Biochemist: The target is a bacterial bAvd-like domain-containing protein, with this sequence: MFYENMPLYLLLIEILKIEYTYIHNVQKEYKYSLGDEVICLTWNIIDLFIEAQTTNANTGEKKKIVTTIAQKLECLKLRIRFLTELKQLSLHQTTHINELVVGIGKMIGSWQKNV

The starting minibinder is: SKEEEFDKLLKELKEDFKKLKKAGKDGDEKLQDKIVKKIAKAAAIIGKMSDDGDEETKEELDERFEEFADEVFNQ

The two are predicted to dock like this:
Amino acid sequence: MFYENMPLYLLLIEILKIEYTYIHNVQKEYKYSLGDEVICLTWNIIDLFIEAQTTNANTGEKKKIVTTIAQKLECLKLRIRFLTELKQLSLHQTTHINELVVGIGKMIGSWQKNV
Amino acid sequence: SKEEEFDKLLKELKEDFKKLKKAGKDGDEKLQDKIVKKIAKAAAIIGKMSDDGDEETKEELDERFEEFADEVFNQ
């Protein structure tokens, strides 16, 4: 399947757009540290996803990429939780992001089992 | 019920991905947007079960969502 049509890619692009929108309003003391880290982790996951599309499954290298993606998702989840605890995301914003994170997590979990 | 809504969403998502696979590189931006919204809505139903303390239903829906993800992952 064309990778831009894959559910994981679609969810990653959507959450990236939402992050740019919501991080815009985070206070400066958190925006250019914790906020930037959220966006950067998401870009890193997207970049790794794209790299995986050209990596042979037979070498074990693809499995390493997918494991790294799973680890970065956990790092992303922690930072989103911390922004919420610091009152930098509203309950609505947090719920909206977390709905996408759940879907992303299911896709990555399935990918890990099949790679 | 929320369970019926969830199952309907997954059934629709499976059909949507079949259509998206046929579109290939030509894409279908409206269909892609519908898919993202349906996945988010399915996740929201699971979140509702967790908020309501219905852990049995939450776990069941989590499993069905995972099965859906397994089915569509390599299409």

Structural biologist: All the structures and binding effects here are computed and would need experiments to confirm them.

Biochemist: Briefly, how does Asp70→His in the binder affect binding?

Structural biologist: It erodes predicted binding, so the starting design stays. Asp70, on the third helix, hydrogen-bonds to the target's Ser110 and forms a salt bridge with its Lys113. Histidine gives up both partners for the target's Asn114, apparently a poor trade.

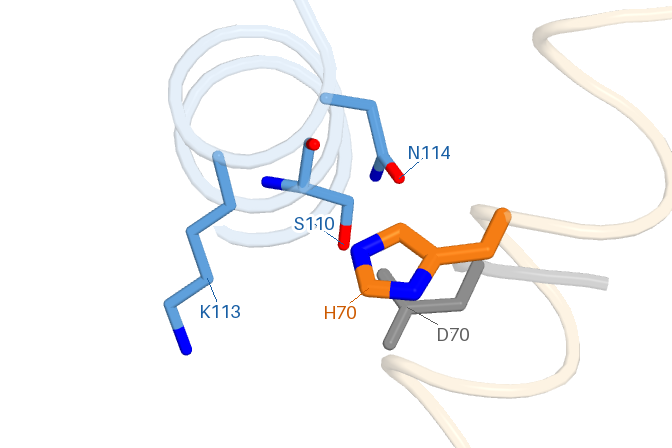
Asp70→His near Ser110, Lys113 and Asn114, with the old side chain gray, the new one orange and target residues blue. Throughout, dashed lines are the polar contacts of just the one model drawn; the text follows the consensus of the predictions, so the two can differ.

Biochemist: If Lys25→Pro were the only difference, would binding remain the same?

Structural biologist: No, it is predicted to increase, making this the best design so far. Either residue rests against the target's Phe2, but proline may stiffen this binder loop. The binder's Ile35 also gains contact with the target's Pro7.

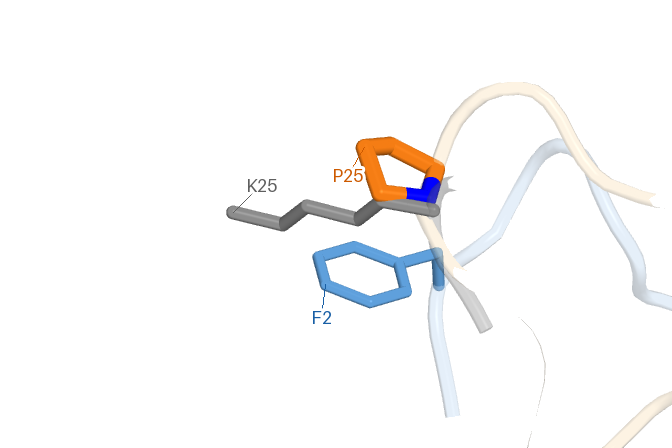
Lys25→Pro beside the target's Phe2.

Biochemist: What's the verdict on Phe65→Tyr?

Structural biologist: Unfavorable: much weaker predicted binding, so it is dropped. On the third helix, Phe65 lies against the target's Lys106 and Met107. Tyrosine leaves Met107 for Val102 and Gly103, perhaps because its hydroxyl is hard to accommodate there.

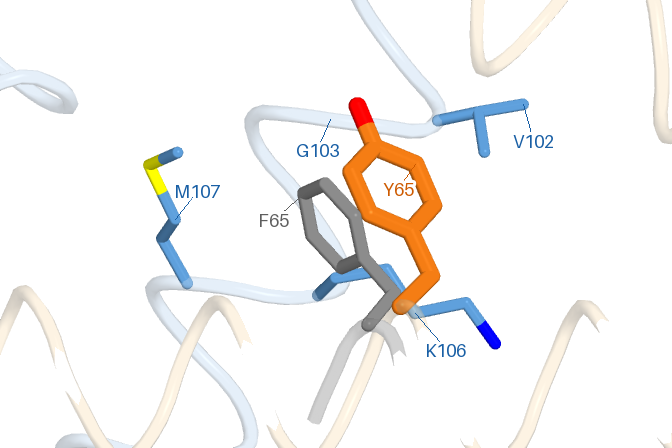
Phe65→Tyr with the target's Val102, Gly103, Lys106 and Met107.

Biochemist: Does the binder do better with Phe17→Leu, Leu20→Tyr and Val36→Glu together?

Structural biologist: No, worse in the prediction, and none is kept. On the first helix, Leu17 loses the target's Met1, while Tyr20 adds a hydrogen bond to its Glu4 backbone. On the second, Glu36 puts negative charge near the target's Glu14. Repulsion is plausible, but no change is isolated.

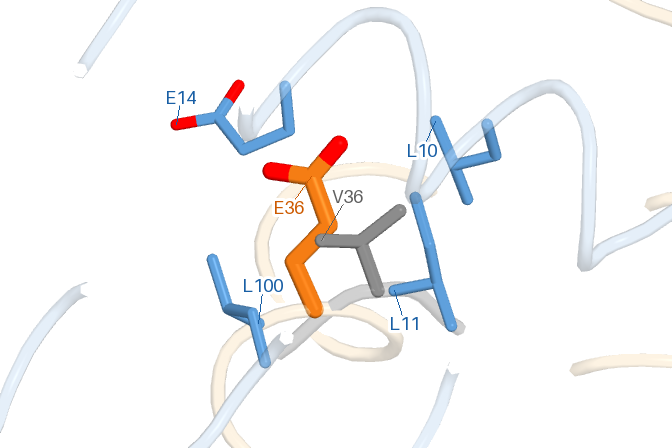
Val36→Glu near the target's Leu10 and Glu14.

Biochemist: How would binding shift with Asp70→Ser?

Structural biologist: It is not expected to shift, so aspartate stays. Serine loses the salt bridge to the target's Lys113 but keeps hydrogen bonds to its Ser110 and Asn114. That suggests the charge is dispensable, and that histidine suffers more from its bulk or from leaving Ser110.

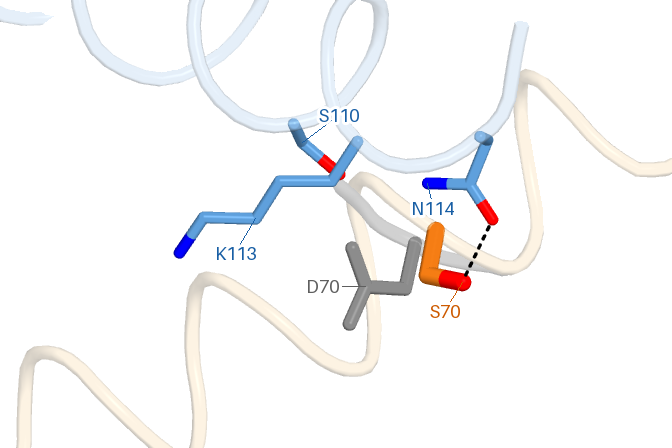
Asp70→Ser with the target's Ser110, Lys113 and Asn114.

Biochemist: What do Val36→Ala, Ala44→Gly and Phe65→Glu do to binding?

Structural biologist: They erode predicted binding severely and are discarded. Ala36 no longer reaches the target's Glu14, Gly44 hardly meets its Glu99, and Glu65 loses its Met107. The whole binder shifts position. Each change removes nonpolar surface, so they may share the blame.

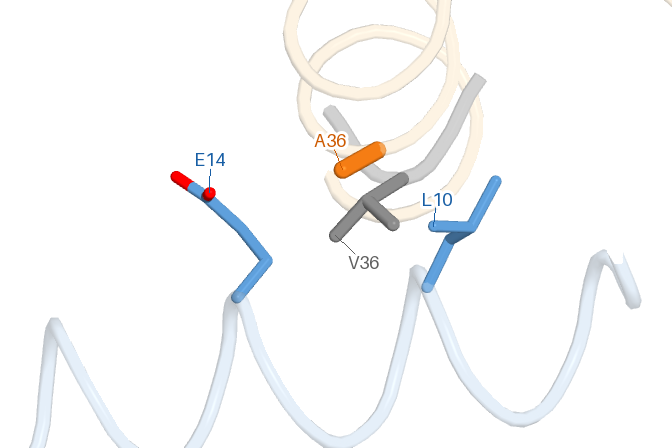
Val36→Ala near the target's Leu10 and Glu14, with the old binder laid onto the new pose.

Biochemist: With Phe65→Ile, Glu66→Asn and Asp70→His, would binding match the best design so far?

Structural biologist: No, it is predicted to decrease, so these are left behind. Ile65 loses the target's Met107, and positions 66 and 70 both lose salt bridges to its Lys113, though Asn66 hydrogen-bonds to its Ser110. His70 is unfavorable alone, so the other changes are hard to judge.

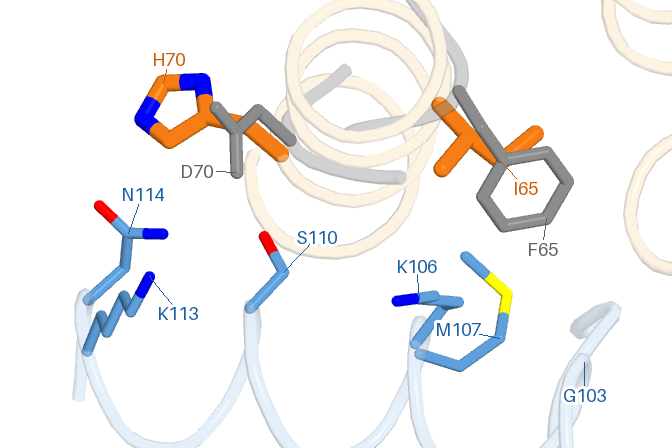
Asp70→His and Phe65→Ile with the target's Lys106, Met107, Ser110, Lys113 and Asn114.

Biochemist: What's the verdict on Val36→Lys?

Structural biologist: Unfavorable: far weaker computed binding, so valine stays. Lysine keeps valine's contacts with the target's Leu10 and Glu14 and even adds a salt bridge to Glu14, so the contacts don't explain it. Perhaps this site prefers a compact nonpolar side chain to either charge.

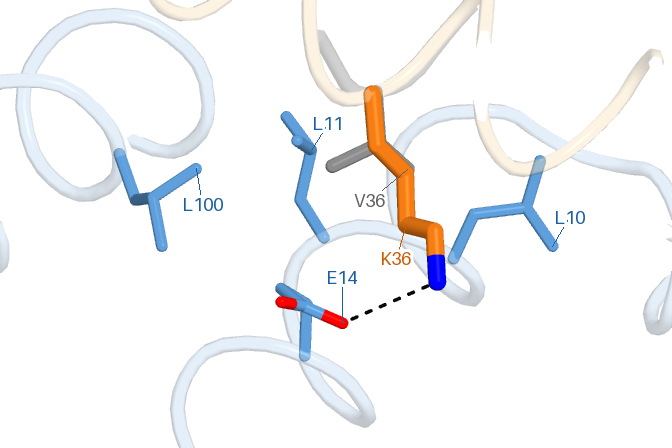
Val36→Lys near the target's Leu10 and Glu14.

Biochemist: Is binding better with Ala23→Leu, Asp26→Ala and Ala40→Phe?

Structural biologist: No, it is predicted to be much worse, and none carries forward. Positions 23 and 26 only graze the target, before and after. Phe40, on the second helix, presses against the target's His96, Glu99 and Leu100, while the binder's Ala44 loses Glu99. The ring may wedge the surfaces apart, though it isn't tried alone.

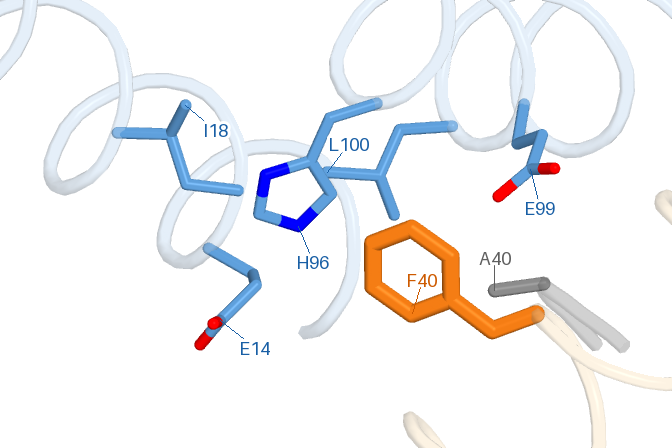
Ala40→Phe near the target's His96, Glu99 and Leu100.

Biochemist: How would binding shift with Ala69→Glu?

Structural biologist: It would likely weaken sharply, so alanine stays. Ala69, on the third helix, nestles against the target's Met107. Glutamate keeps that contact and hydrogen-bonds to the target's Ser110, but the binder's Asp70 loses its backbone hydrogen bond there. A larger, charged group probably fits badly beside methionine.

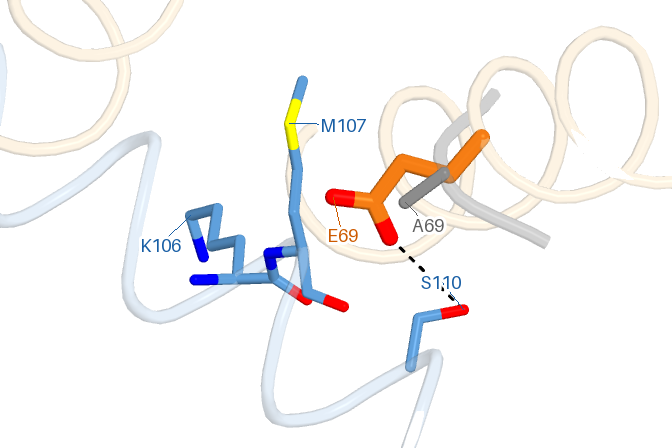
Ala69→Glu with the target's Lys106, Met107 and Ser110.

Biochemist: Briefly, what does Gln32→Lys do?

Structural biologist: It leaves predicted binding as is and isn't adopted here. From the second helix, both side chains hydrogen-bond to the target's Asn5 and lean on its Leu10, so they seem to do the same job.

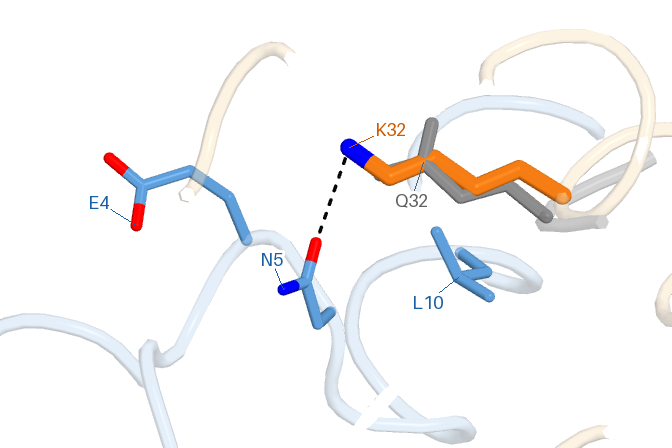
Gln32→Lys with the target's Glu4, Asn5 and Leu10.

Biochemist: If Phe73→Met were the only difference, would binding remain the same?

Structural biologist: No, it is expected to increase, and this becomes the best design so far. Phe73, late in the third helix, sits among the target's Met6, Leu8, Met107, Ser110 and Trp111. Methionine trades Met6 for Pro7 and keeps the rest. Its flexible chain may fit this largely hydrophobic patch better than a rigid ring.

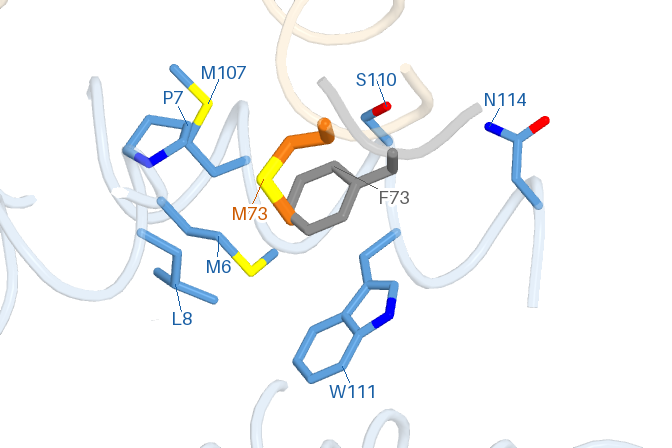
Phe73→Met among the target's Met6, Pro7, Leu8, Met107 and Trp111.

Biochemist: What's the verdict on Gln32→Met, Ile39→Met and Asp70→Asn?

Structural biologist: Unfavorable: weaker predicted binding, so all are dropped. Met32 loses the hydrogen bond to the target's Asn5, Met39 extends from its Leu11 to Gly103, and Asn70 gives up the salt bridge with its Lys113. Since Ser70 manages without that bridge, the Asn5 loss is a likelier culprit, though unproven.

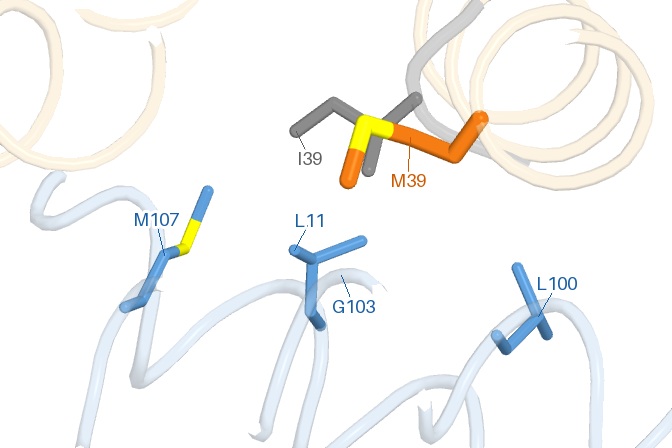
Ile39→Met with the target's Leu11, Leu100, Gly103 and Met107.

Biochemist: Does the binder do better with Lys21→Phe?

Structural biologist: No, about the same in the prediction, so lysine stays. Both touch the target's Met1 from the first helix, and that chain end may be too mobile to reward a ring.

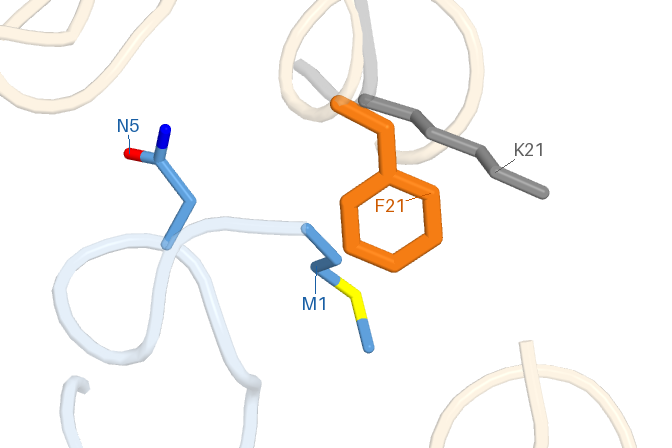
Lys21→Phe near the target's Met1 and Asn5.

Biochemist: How would binding shift with Gly27→Ala, Gln32→Lys and Gly47→Leu?

Structural biologist: It would probably strengthen, and all three enter the best design so far. Loop position 27 still only skims the target's Asn5, and Lys32 preserves glutamine's contacts. Gly47 has no stable contact, whereas leucine reaches from the second helix to the target's Asn98, Glu99 and Val102. That added packing is the likeliest explanation, but it isn't isolated.

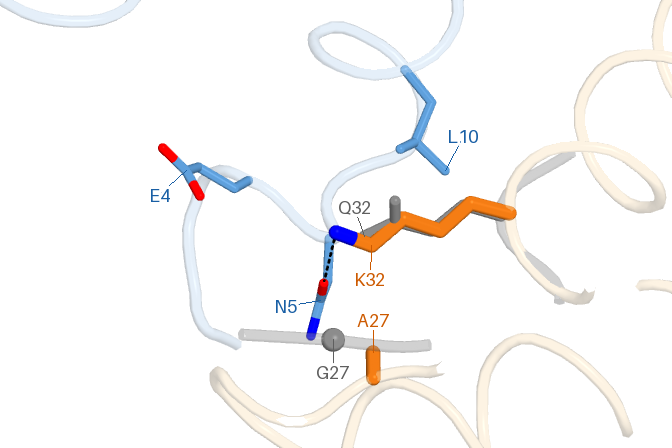
Gln32→Lys and Gly27→Ala near the target's Glu4, Asn5 and Leu10.

Biochemist: And what does Ala40→Ser do?

Structural biologist: It leaves computed binding unchanged, so alanine stays. Both small side chains only brush the target's Glu99 and Leu100, and the hydroxyl gains no hydrogen bond to the target.

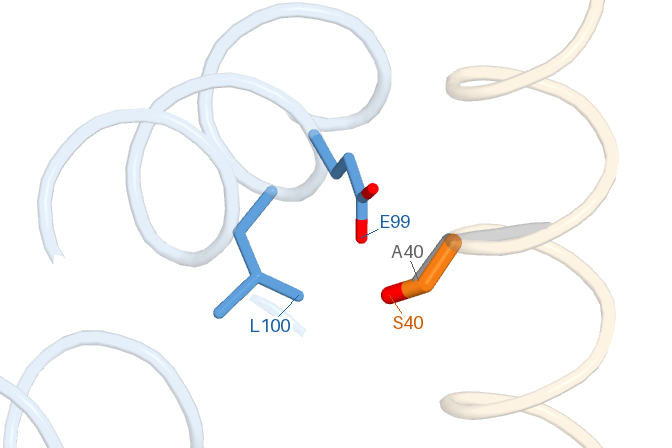
Ala40→Ser near the target's Glu99 and Leu100.

Biochemist: With only Phe65→Leu changed, would binding remain the same?

Structural biologist: Yes, it is predicted to, and phenylalanine is retained. Leucine loses the target's Gly103 but still lies along its Lys106. Taken with the tyrosine result, this suggests that being nonpolar matters more here than being aromatic.

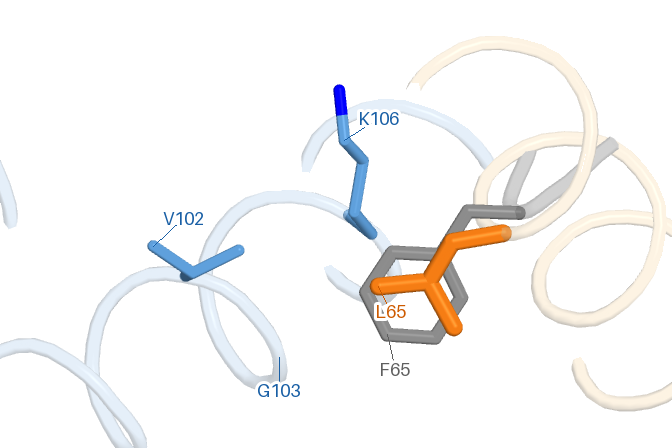
Phe65→Leu with the target's Val102, Gly103 and Lys106.

Biochemist: What's the verdict on Leu20→Pro, Ala44→Pro and Asn74→Asp?

Structural biologist: Unfavorable: far weaker predicted binding, so none is kept. Pro20 loses leucine's packing and backbone hydrogen bond with the target's Asn5. Pro44 still meets the target's Glu99, but the binder's Ala43 and Leu47 lose it. Asp74, near the binder's end, lets go of the target's Ser110 and Asn114. The prolines may distort their helices, though the effects can't be separated.

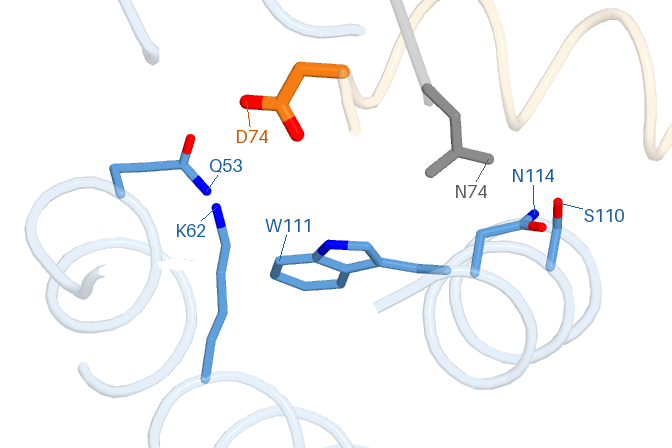
Asn74→Asp with the target's Gln53, Lys62, Ser110, Trp111 and Asn114.

Biochemist: Which design is best overall?

Structural biologist: The one carrying Lys25→Pro, Gly27→Ala, Gln32→Lys, Gly47→Leu and Phe73→Met. It has a confidently modelled interface and far better predicted binding than the start. Its sequence is: SKEEEFDKLLKELKEDFKKLKKAGPDADEKLKDKIVKKIAKAAAIILKMSDDGDEETKEELDERFEEFADEVMNQ

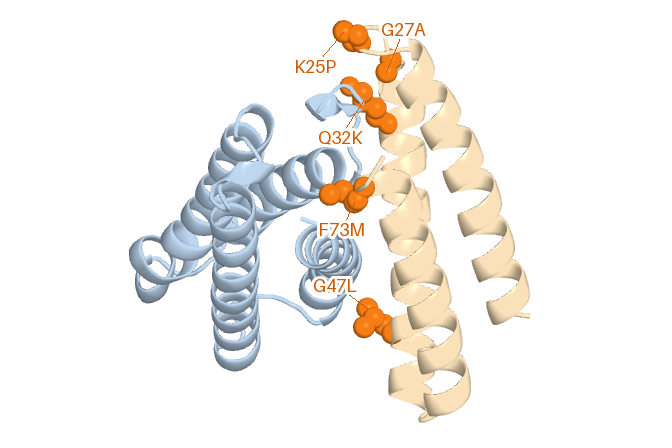
The final complex, with the target pale blue, the binder pale orange and side chains that differ from the start as orange spheres.

Biochemist: So what does this target want from a binder?

Structural biologist: The predictions favor well-fitted nonpolar side chains: methionine at binder position 73 against the target's Leu8, Met107 and Trp111, alanine at 69, phenylalanine or leucine at 65, and valine at 36 by the target's Leu10. Leucine at 47 probably helps by covering the target's Val102. Near the target's N-terminus, they favor proline at loop position 25 and a hydrogen-bond donor at 32 for the target's Asn5. Position 70 suits aspartate or serine, which reach the target's Ser110.

They disfavor lysine at 36, glutamate at 69, tyrosine at 65 and histidine at 70, even though each makes new contacts. Less certainly, they argue against bulk at 40, glutamate at 36, and prolines at helical positions 20 and 44.